Designing a minibinder against a metal-dependent hydrolase

A tryptophan on a loop was the most distinctive residue of the binding site on this target, a metal-dependent hydrolase from Bacteroidota. The site also included strands, a polar loop between them, and helices bearing charged and hydrophobic side chains.

Target sequence: MSLVDALIDSKSETLKFYDLNSDDLLQSYEPGKWSIREILVHLADAESVLHERIKRVIAEPRQVIWAFDQDLWWQNLDYAHFPLEISKSLFMANRDSVIYLAERHYDGSEKREFIHSQTGLRTLKDEFDKVLWHNQNHLVQIRRALSIKTVC

Starting binder, 63 residues: SSVAEFLKDLSPAQLKLLKKRQEEYLAKQEARRANGEDDSDDADAGFFADDDSKVKLVLSYLQ

The two are predicted to dock like this:
Amino acid sequence: MSLVDALIDSKSETLKFYDLNSDDLLQSYEPGKWSIREILVHLADAESVLHERIKRVIAEPRQVIWAFDQDLWWQNLDYAHFPLEISKSLFMANRDSVIYLAERHYDGSEKREFIHSQTGLRTLKDEFDKVLWHNQNHLVQIRRALSIKTVC
Amino acid sequence: SSVAEFLKDLSPAQLKLLKKRQEEYLAKQEARRANGEDDSDDADAGFFADDDSKVKLVLSYLQ
Repeated sequence: MSLVDALIDSKSETLKFYDLNSDDLLQSYEPGKWSIREILVHLADAESVLHERIKRVIAEPRQVIWAFDQDLWWQNLDYAHFPLEISKSLFMANRDSVIYLAERHYDGSEKREFIHSQTGLRTLKDEFDKVLWHNQNHLVQIRRALSIKTVC
Repeated sequence: SSVAEFLKDLSPAQLKLLKKRQEEYLAKQEARRANGEDDSDDADAGFFADDDSKVKLVLSYLQ
């Protein structure tokens, strides 16, 4: 499966979870961990950050990209109450933009380098691959949270 | 491109901050591995959890 096909598939599954009922959205995959609602707000914000990085690395030479602190974003941006319909719209639009960019820029993207403020010298390919990897890892958490609810 | 080319336009303050952030990241990753802990859900730290070579490369230019 190509990266583009996988990005489309993960988009479809993620969008379905934005439509979960309020009881399901409150579930978590482990005590003390984010609820499904908080994960979905985070997925939209992470997509926005990674989308902007991808555009910046494509458009501008010799970039140094400064990390975001996702726990501070969770802590300070009201993830328990941020309007989920806004997050859904942001995720969809940013993913569609990433898919468009991947179709044109993913081949050969291992040659396009940047410096990440934490992880060092990285490539545009790494950022495209990370969009999928990160989304899929959070989908595992959401599916686990839902399966725990059904077991009594 | 050479790492030096990426660093030449950064101010002394930005170079100091970059060095600090990458040293903190490397120490955090080494502690996680020593303790046998899983990586965080963090998009950056989790994705690169087993590969420190690229941060060590940049740090070598920030001596």

All structures and binding effects described here came from computation, not from laboratory measurement. Each round altered the current lead, the best design up to that point.

1. The first round combined R21S, Q22H and Y25K in the binder's second helix. Arg21 had grazed target Trp66, Gln22 had hydrogen-bonded to the backbone of target His116, and Tyr25 had rested on target Gln118 and Thr119. Against the target, this binder was a predicted regression from the starting design, which stayed the lead. His22 added hydrogen bonds to the target backbone, but Lys25 lost Thr119, and the binder's backbone bonds to target Leu121 and Arg122 disappeared. Those losses may have outweighed the gains.

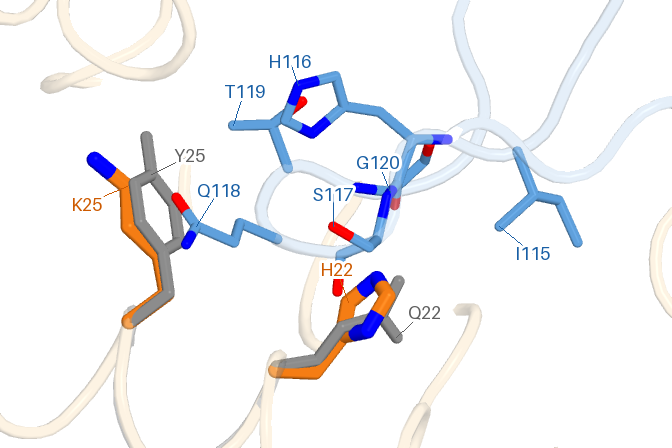
Q22H and Y25K near target His116 to Gly120, with old side chains gray, new ones orange and target residues blue. In every panel, a dashed line is a polar contact in that particular model; the text goes by what most predictions agree on, which may be fewer bonds.

2. Next came F6W, L7Q and L18I. All three original residues had touched target Ile115, with Phe6 also meeting target Arg62, Glu113 and Phe114. For the binder carrying these changes, predicted association was strongly disfavored relative to the current lead, and they were dropped. Trp6 kept the old ring's contacts, but binder positions 7, 18 and 58 all lost Ile115. Stripping the hydrophobic cover from that strand residue was a plausible cause.

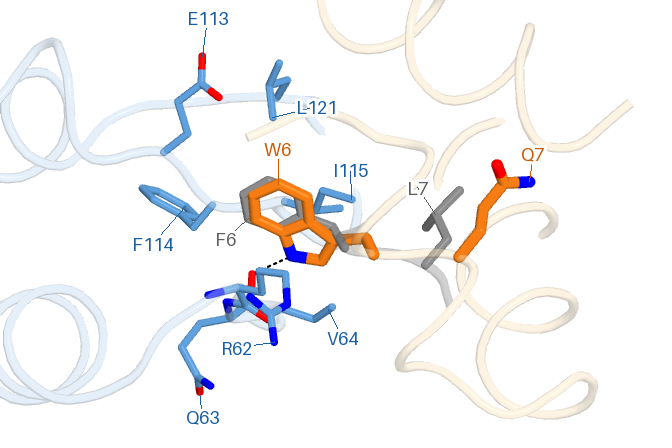
F6W and L7Q beside target Arg62, Glu113, Phe114 and Ile115.

3. V3G removed a side chain in the binder's first helix that had only brushed target Ile115 and Leu121. The mutant's computed binding was diminished, so Val3 stayed. Gly3 remained marginally in touch with Ile115 alone. Little direct contact was lost, so the cost may have come from glycine's flexibility, which tends to destabilize helices.

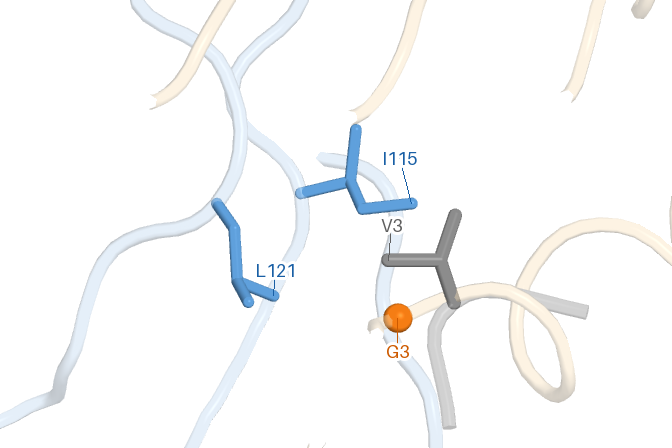
V3G near target Ile115 and Leu121.

4. L7I, A43S and L57R were made together. Leu7 had leaned on target Ile115, the loop residue Ala43 on target Lys130 and His134, and Leu57 only faintly on target Leu121. With these installed, the design was predicted to be an inferior binder and was set aside. Ser43 hydrogen-bonded to target Gln70 and His134, and Arg57 reached Leu121, while Ile7 drew back from Ile115. The new polar bonds perhaps failed to repay the lost nonpolar contact.

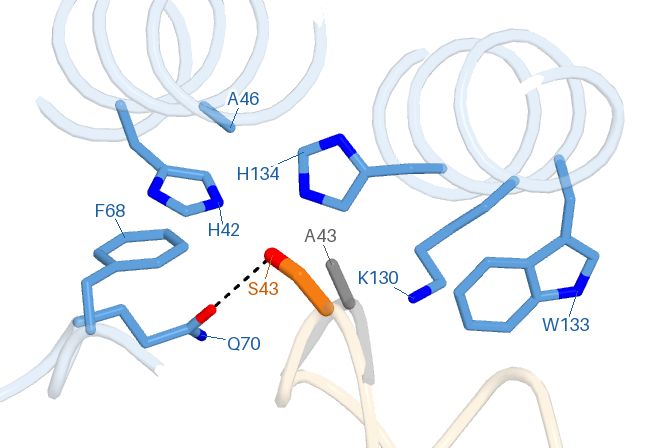
A43S among target Phe68, Gln70, Lys130 and His134.

5. F6Y altered the binder ring lying against target Arg62 and Glu113 to Ile115, while Q22M replaced the amide bonded to target His116. The prediction for the pair: essentially no change in binding, leaving the lead in place. Tyr6 added a hydrogen bond to the Glu113 backbone, and Met22 lost the His116 bond but stayed against target Ser117 and Gln118. Either both changes were tolerated or their effects canceled.

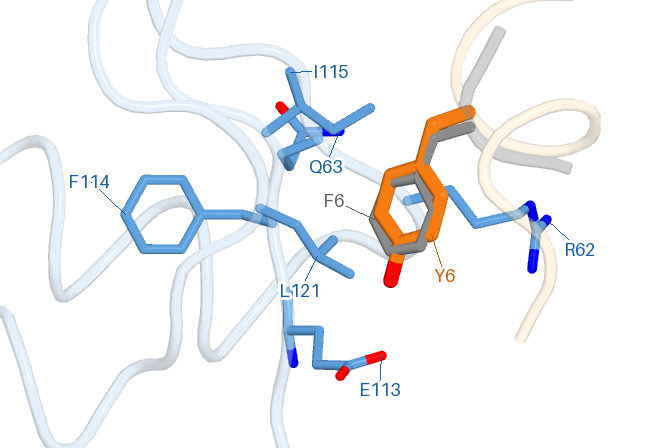
F6Y beside target Arg62 and Glu113 to Ile115.

6. L7W and Q14Y put aromatic rings where Leu7 had contacted target Ile115 and Gln14 had skimmed target Trp66. Against the target, this design was modelled as a step back from the current lead and was not kept. Trp7 still met Ile115, and Tyr14 engaged target Val64 and hydrogen-bonded to Trp66. Binder Leu10 lost Val64, but the contacts did not clearly explain the decline.

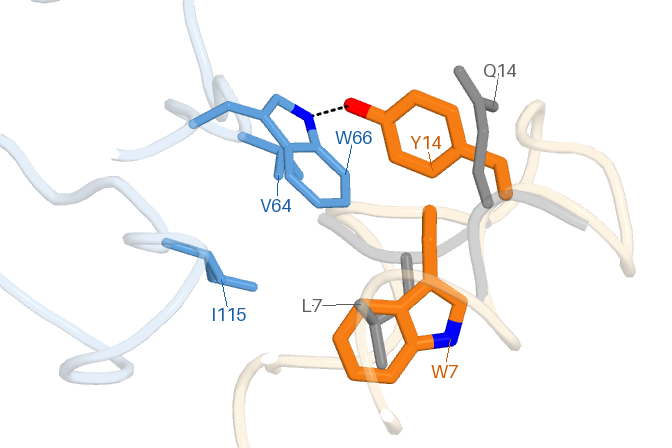
Q14Y and L7W with target Val64, Trp66 and Ile115.

7. This round made E5K, L7N and D44T. Glu5 had lain near target Arg62, Leu7 had touched target Ile115, and Asp44, in the third helix, had formed salt bridges with target Arg53 and Lys130 and a hydrogen bond to target His116. For this binder, computed association was heavily disfavored, and the lead stood. Thr44 made none of those bonds, and Asn7 had no stable contact. Removing a carboxylate from between positive charges probably hurt, though its share was not isolated.

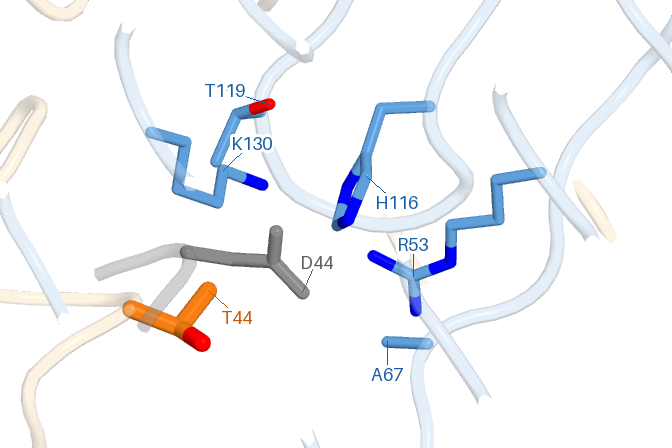
D44T among target Arg53, His116 and Lys130.

8. R21Q and V55T came next. Arg21 had sat loosely by target Trp66, Ser117 and Gln118, and Val55, in the fourth helix, had rested on target Thr119. The mutant's predicted binding was enhanced, and it became the current lead. Gln21 settled against Trp66 and hydrogen-bonded to Ser117, while Thr55 bonded to the backbone of Gln118 and Thr119. Both neutral polar groups seemed suited to this target loop, and either could have supplied the gain.

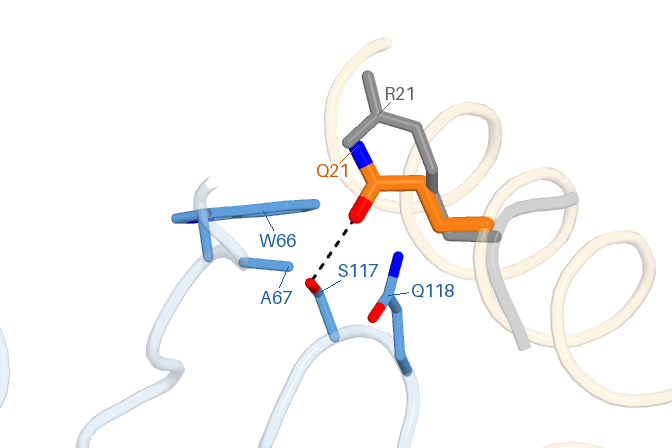
R21Q beside target Trp66, Ser117 and Gln118.

9. Q21M and Q22R replaced the binder glutamines that hydrogen-bonded to target Ser117 and His116, respectively. With both installed, the design was expected to prove a far inferior binder and was discarded. Arg22 kept the His116 bond, but Met21 lost the bond to Ser117. Binder Lys54 also lost its backbone pairing with target Leu121 and lay near the like-charged target Arg122. Missing bonds and repulsion may both have contributed.

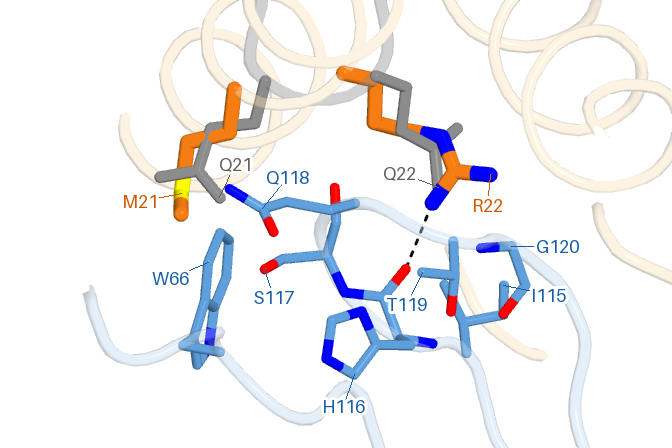
Q22R and Q21M near target Trp66, His116, Ser117 and Gly120.

10. F6H was tried alone, at the binder ring that met target Arg62 and Glu113 to Ile115. The modelled result: no appreciable change in binding, so the lead kept Phe6. His6 held the same neighbors and hydrogen-bonded to the Glu113 backbone, as tyrosine had. A ring of moderate size apparently sufficed, and the extra bond brought no evident benefit.

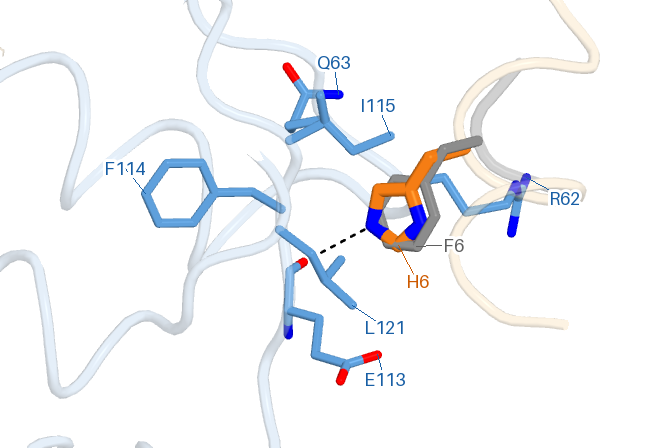
F6H against target Arg62, Glu113, Phe114 and Ile115.

11. D42Q, T55S and V58D were combined. Asp42 had hovered near target Gln70, Thr55 had bonded to the target backbone at Gln118 and Thr119, and Val58 had covered target Ile115, Gly120 and Leu121. Against the target, this binder was a large predicted regression and went no further. Gln42 reached Gln70, but Ser55 lost its hydrogen bonds and Asp58 made no lasting contact. A charge likely suited that hydrophobic patch poorly, and threonine's methyl group may have helped orient its hydroxyl.

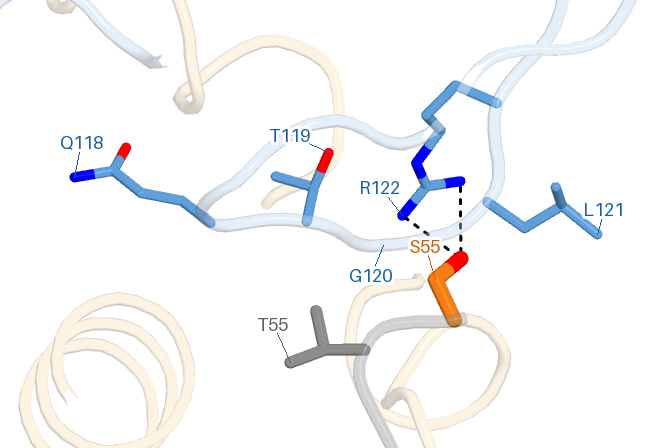
T55S alongside target Gln118 to Arg122.

12. Q22E and F48Y followed. Gln22 had bonded to target His116, and Phe48, in the third helix, had lain across target Thr119, Arg122, Asp126 and Lys130. For the binder carrying both, predicted association was on par with the current lead, which was retained. Tyr48 added a hydrogen bond to Asp126, while Glu22 exchanged the His116 bond for a backbone pairing with target Ser117. The binder's loosened hold on target Leu121 may have offset any gain.

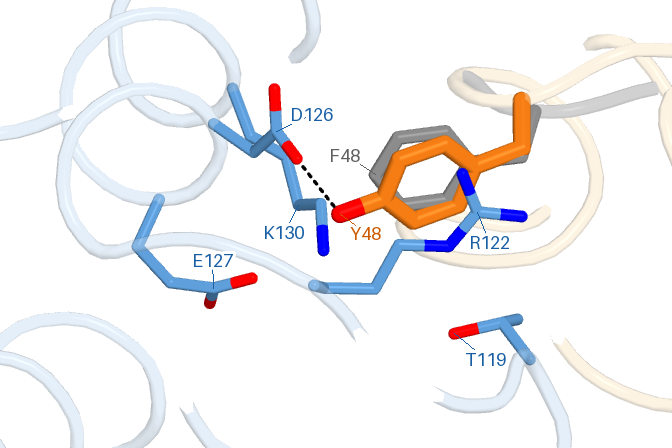
F48Y with target Thr119, Arg122, Asp126 and Lys130.

13. Q14N shortened a binder side chain now touching target Trp66, and S40V replaced a loop serine that only grazed target Trp133. The mutant's computed binding was preserved, and neither change was adopted. Asn14 still met Trp66, while Val40 had no consistent partner. With the other contacts undisturbed, these appeared to be tolerated changes at the margins of the interface.

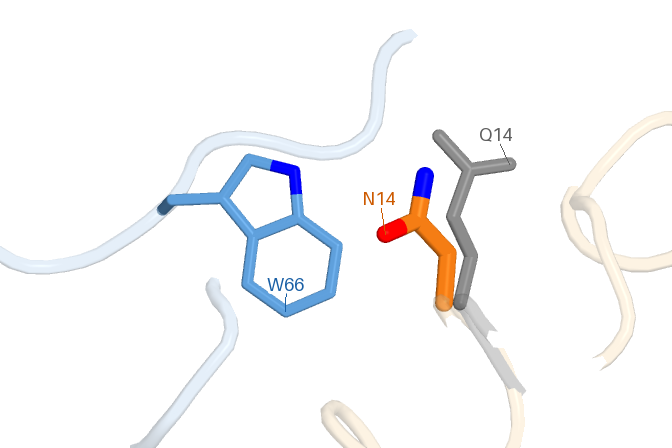
Q14N next to target Trp66.

14. D42E and F48I altered a loop aspartate loosely near target Phe68, Gln70 and Trp133, and the ring spanning target Thr119, Arg122, Asp126 and Lys130. With these installed, the design was predicted to be a roughly equivalent binder, and the lead was unchanged. Glu42 remained peripheral, and Ile48 kept only Thr119 and Arg122. Either the full ring was dispensable, or new contacts from binder Ala43 and Asp44 to target Ala67 and Phe68 compensated.

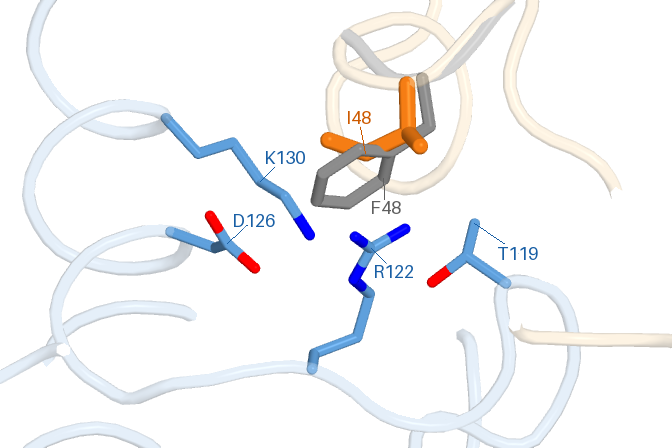
F48I near target Thr119, Arg122, Asp126 and Lys130.

15. A43M lengthened the binder loop residue that, in the current lead, rested only on target His134. The prediction for A43M: a better binder, which became the new lead. Met43 kept His134, extended to target Leu50, Phe68 and Lys130, and made a backbone hydrogen bond to target Gln70. Its flexible, nonpolar side chain probably filled a hydrophobic recess that alanine was too short to reach.

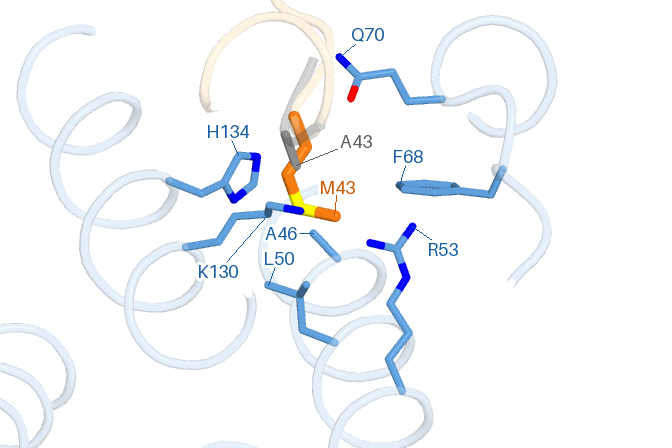
A43M among target Leu50, Phe68, Gln70, Lys130 and His134.

16. M43S put a small polar residue in place of the methionine touching target Leu50, Phe68, Lys130 and His134. Against the target, this binder was a computed regression from the current lead, so Met43 remained. Ser43 retained His134 and the backbone bond to target Gln70 but lost the rest. This suggested that methionine's advantage lay in its side chain, since the backbone bond survived.

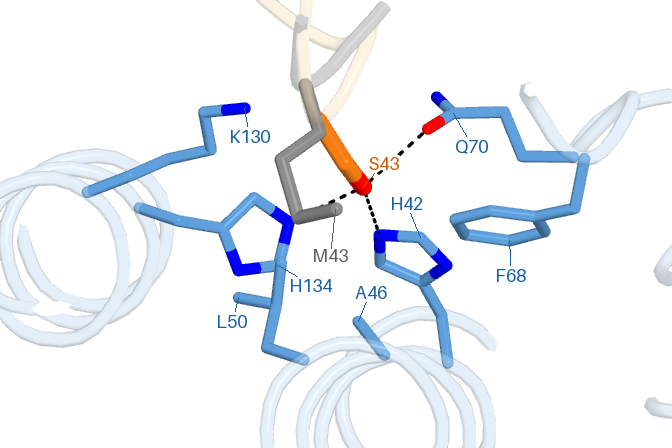
M43S among target Leu50, Phe68, Gln70 and His134.

17. F6H, Q22L and F48Y were made together. Phe6 had met target Arg62, Gln63 and Glu113 to Ile115; Gln22 had bonded to target His116; and Phe48 had touched target Thr119, Arg122, Asp126 and Lys130. For the binder carrying all three, predicted association was favored over the current lead, and they were kept. His6 hydrogen-bonded to the Glu113 backbone and Tyr48 to Asp126. Leu22 gave up His116, touched target Gln118 and paired backbones with target Ser117. F6H and F48Y had appeared in neutral rounds, but on an earlier lead, so Leu22 could not take sole credit.

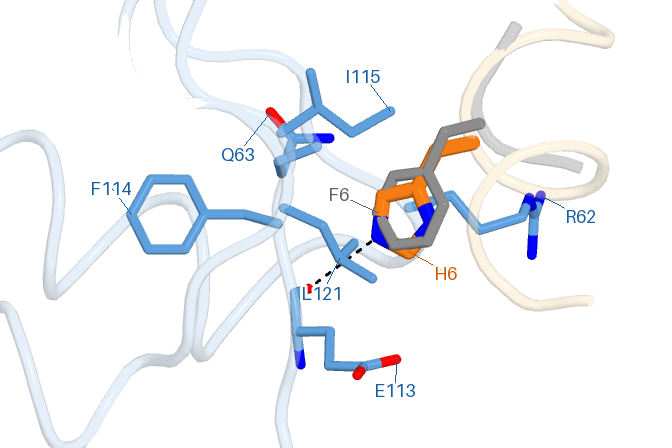
F6H beside target Arg62, Gln63 and Glu113 to Ile115.

The design from round 17 was the best overall. It carried F6H, R21Q, Q22L, A43M, F48Y and V55T, and was predicted to bind far better than the start, with a confidently modelled interface.

Final binder: SSVAEHLKDLSPAQLKLLKKQLEEYLAKQEARRANGEDDSDDMDAGFYADDDSKTKLVLSYLQ

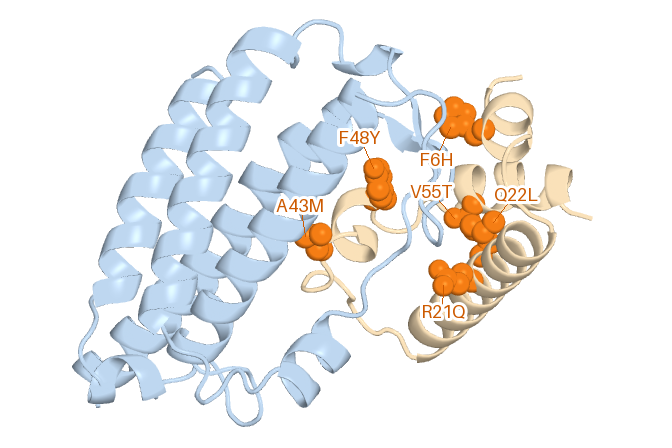
The final complex, with the target pale blue, the binder pale orange and side chains that differ from the start as orange spheres.

The predictions favored a long nonpolar side chain at binder position 43, reaching target Leu50 and Phe68; methionine there was the only gain traced to a single change. Evidence from combined changes favored Asp44 between target Arg53 and Lys130, and the neutral hydrogen-bonding residues Gln21 and Thr55 along the target's Ser117 to Thr119 loop. It also supported hydrophobic Leu7, Leu18 and Val58 around target Ile115. Binder position 6 accepted phenylalanine, tyrosine or histidine, while positions 22 and 48 allowed some variety, with leucine and tyrosine in the best design. Binder Leu17 against target Trp66, Asp41 bonded to target Tyr29 and Gln141, and Phe47 against target Trp133 also lined the interface but were never varied.

The predictions disfavored glycine at binder position 3 and serine at 43. They also went against designs that put polar or charged groups at 7 or 58, removed the carboxylate at 44, or gave up the hydrogen bonds at 21 or 55. Extra hydrogen bonds did not rescue designs that had lost hydrophobic contact.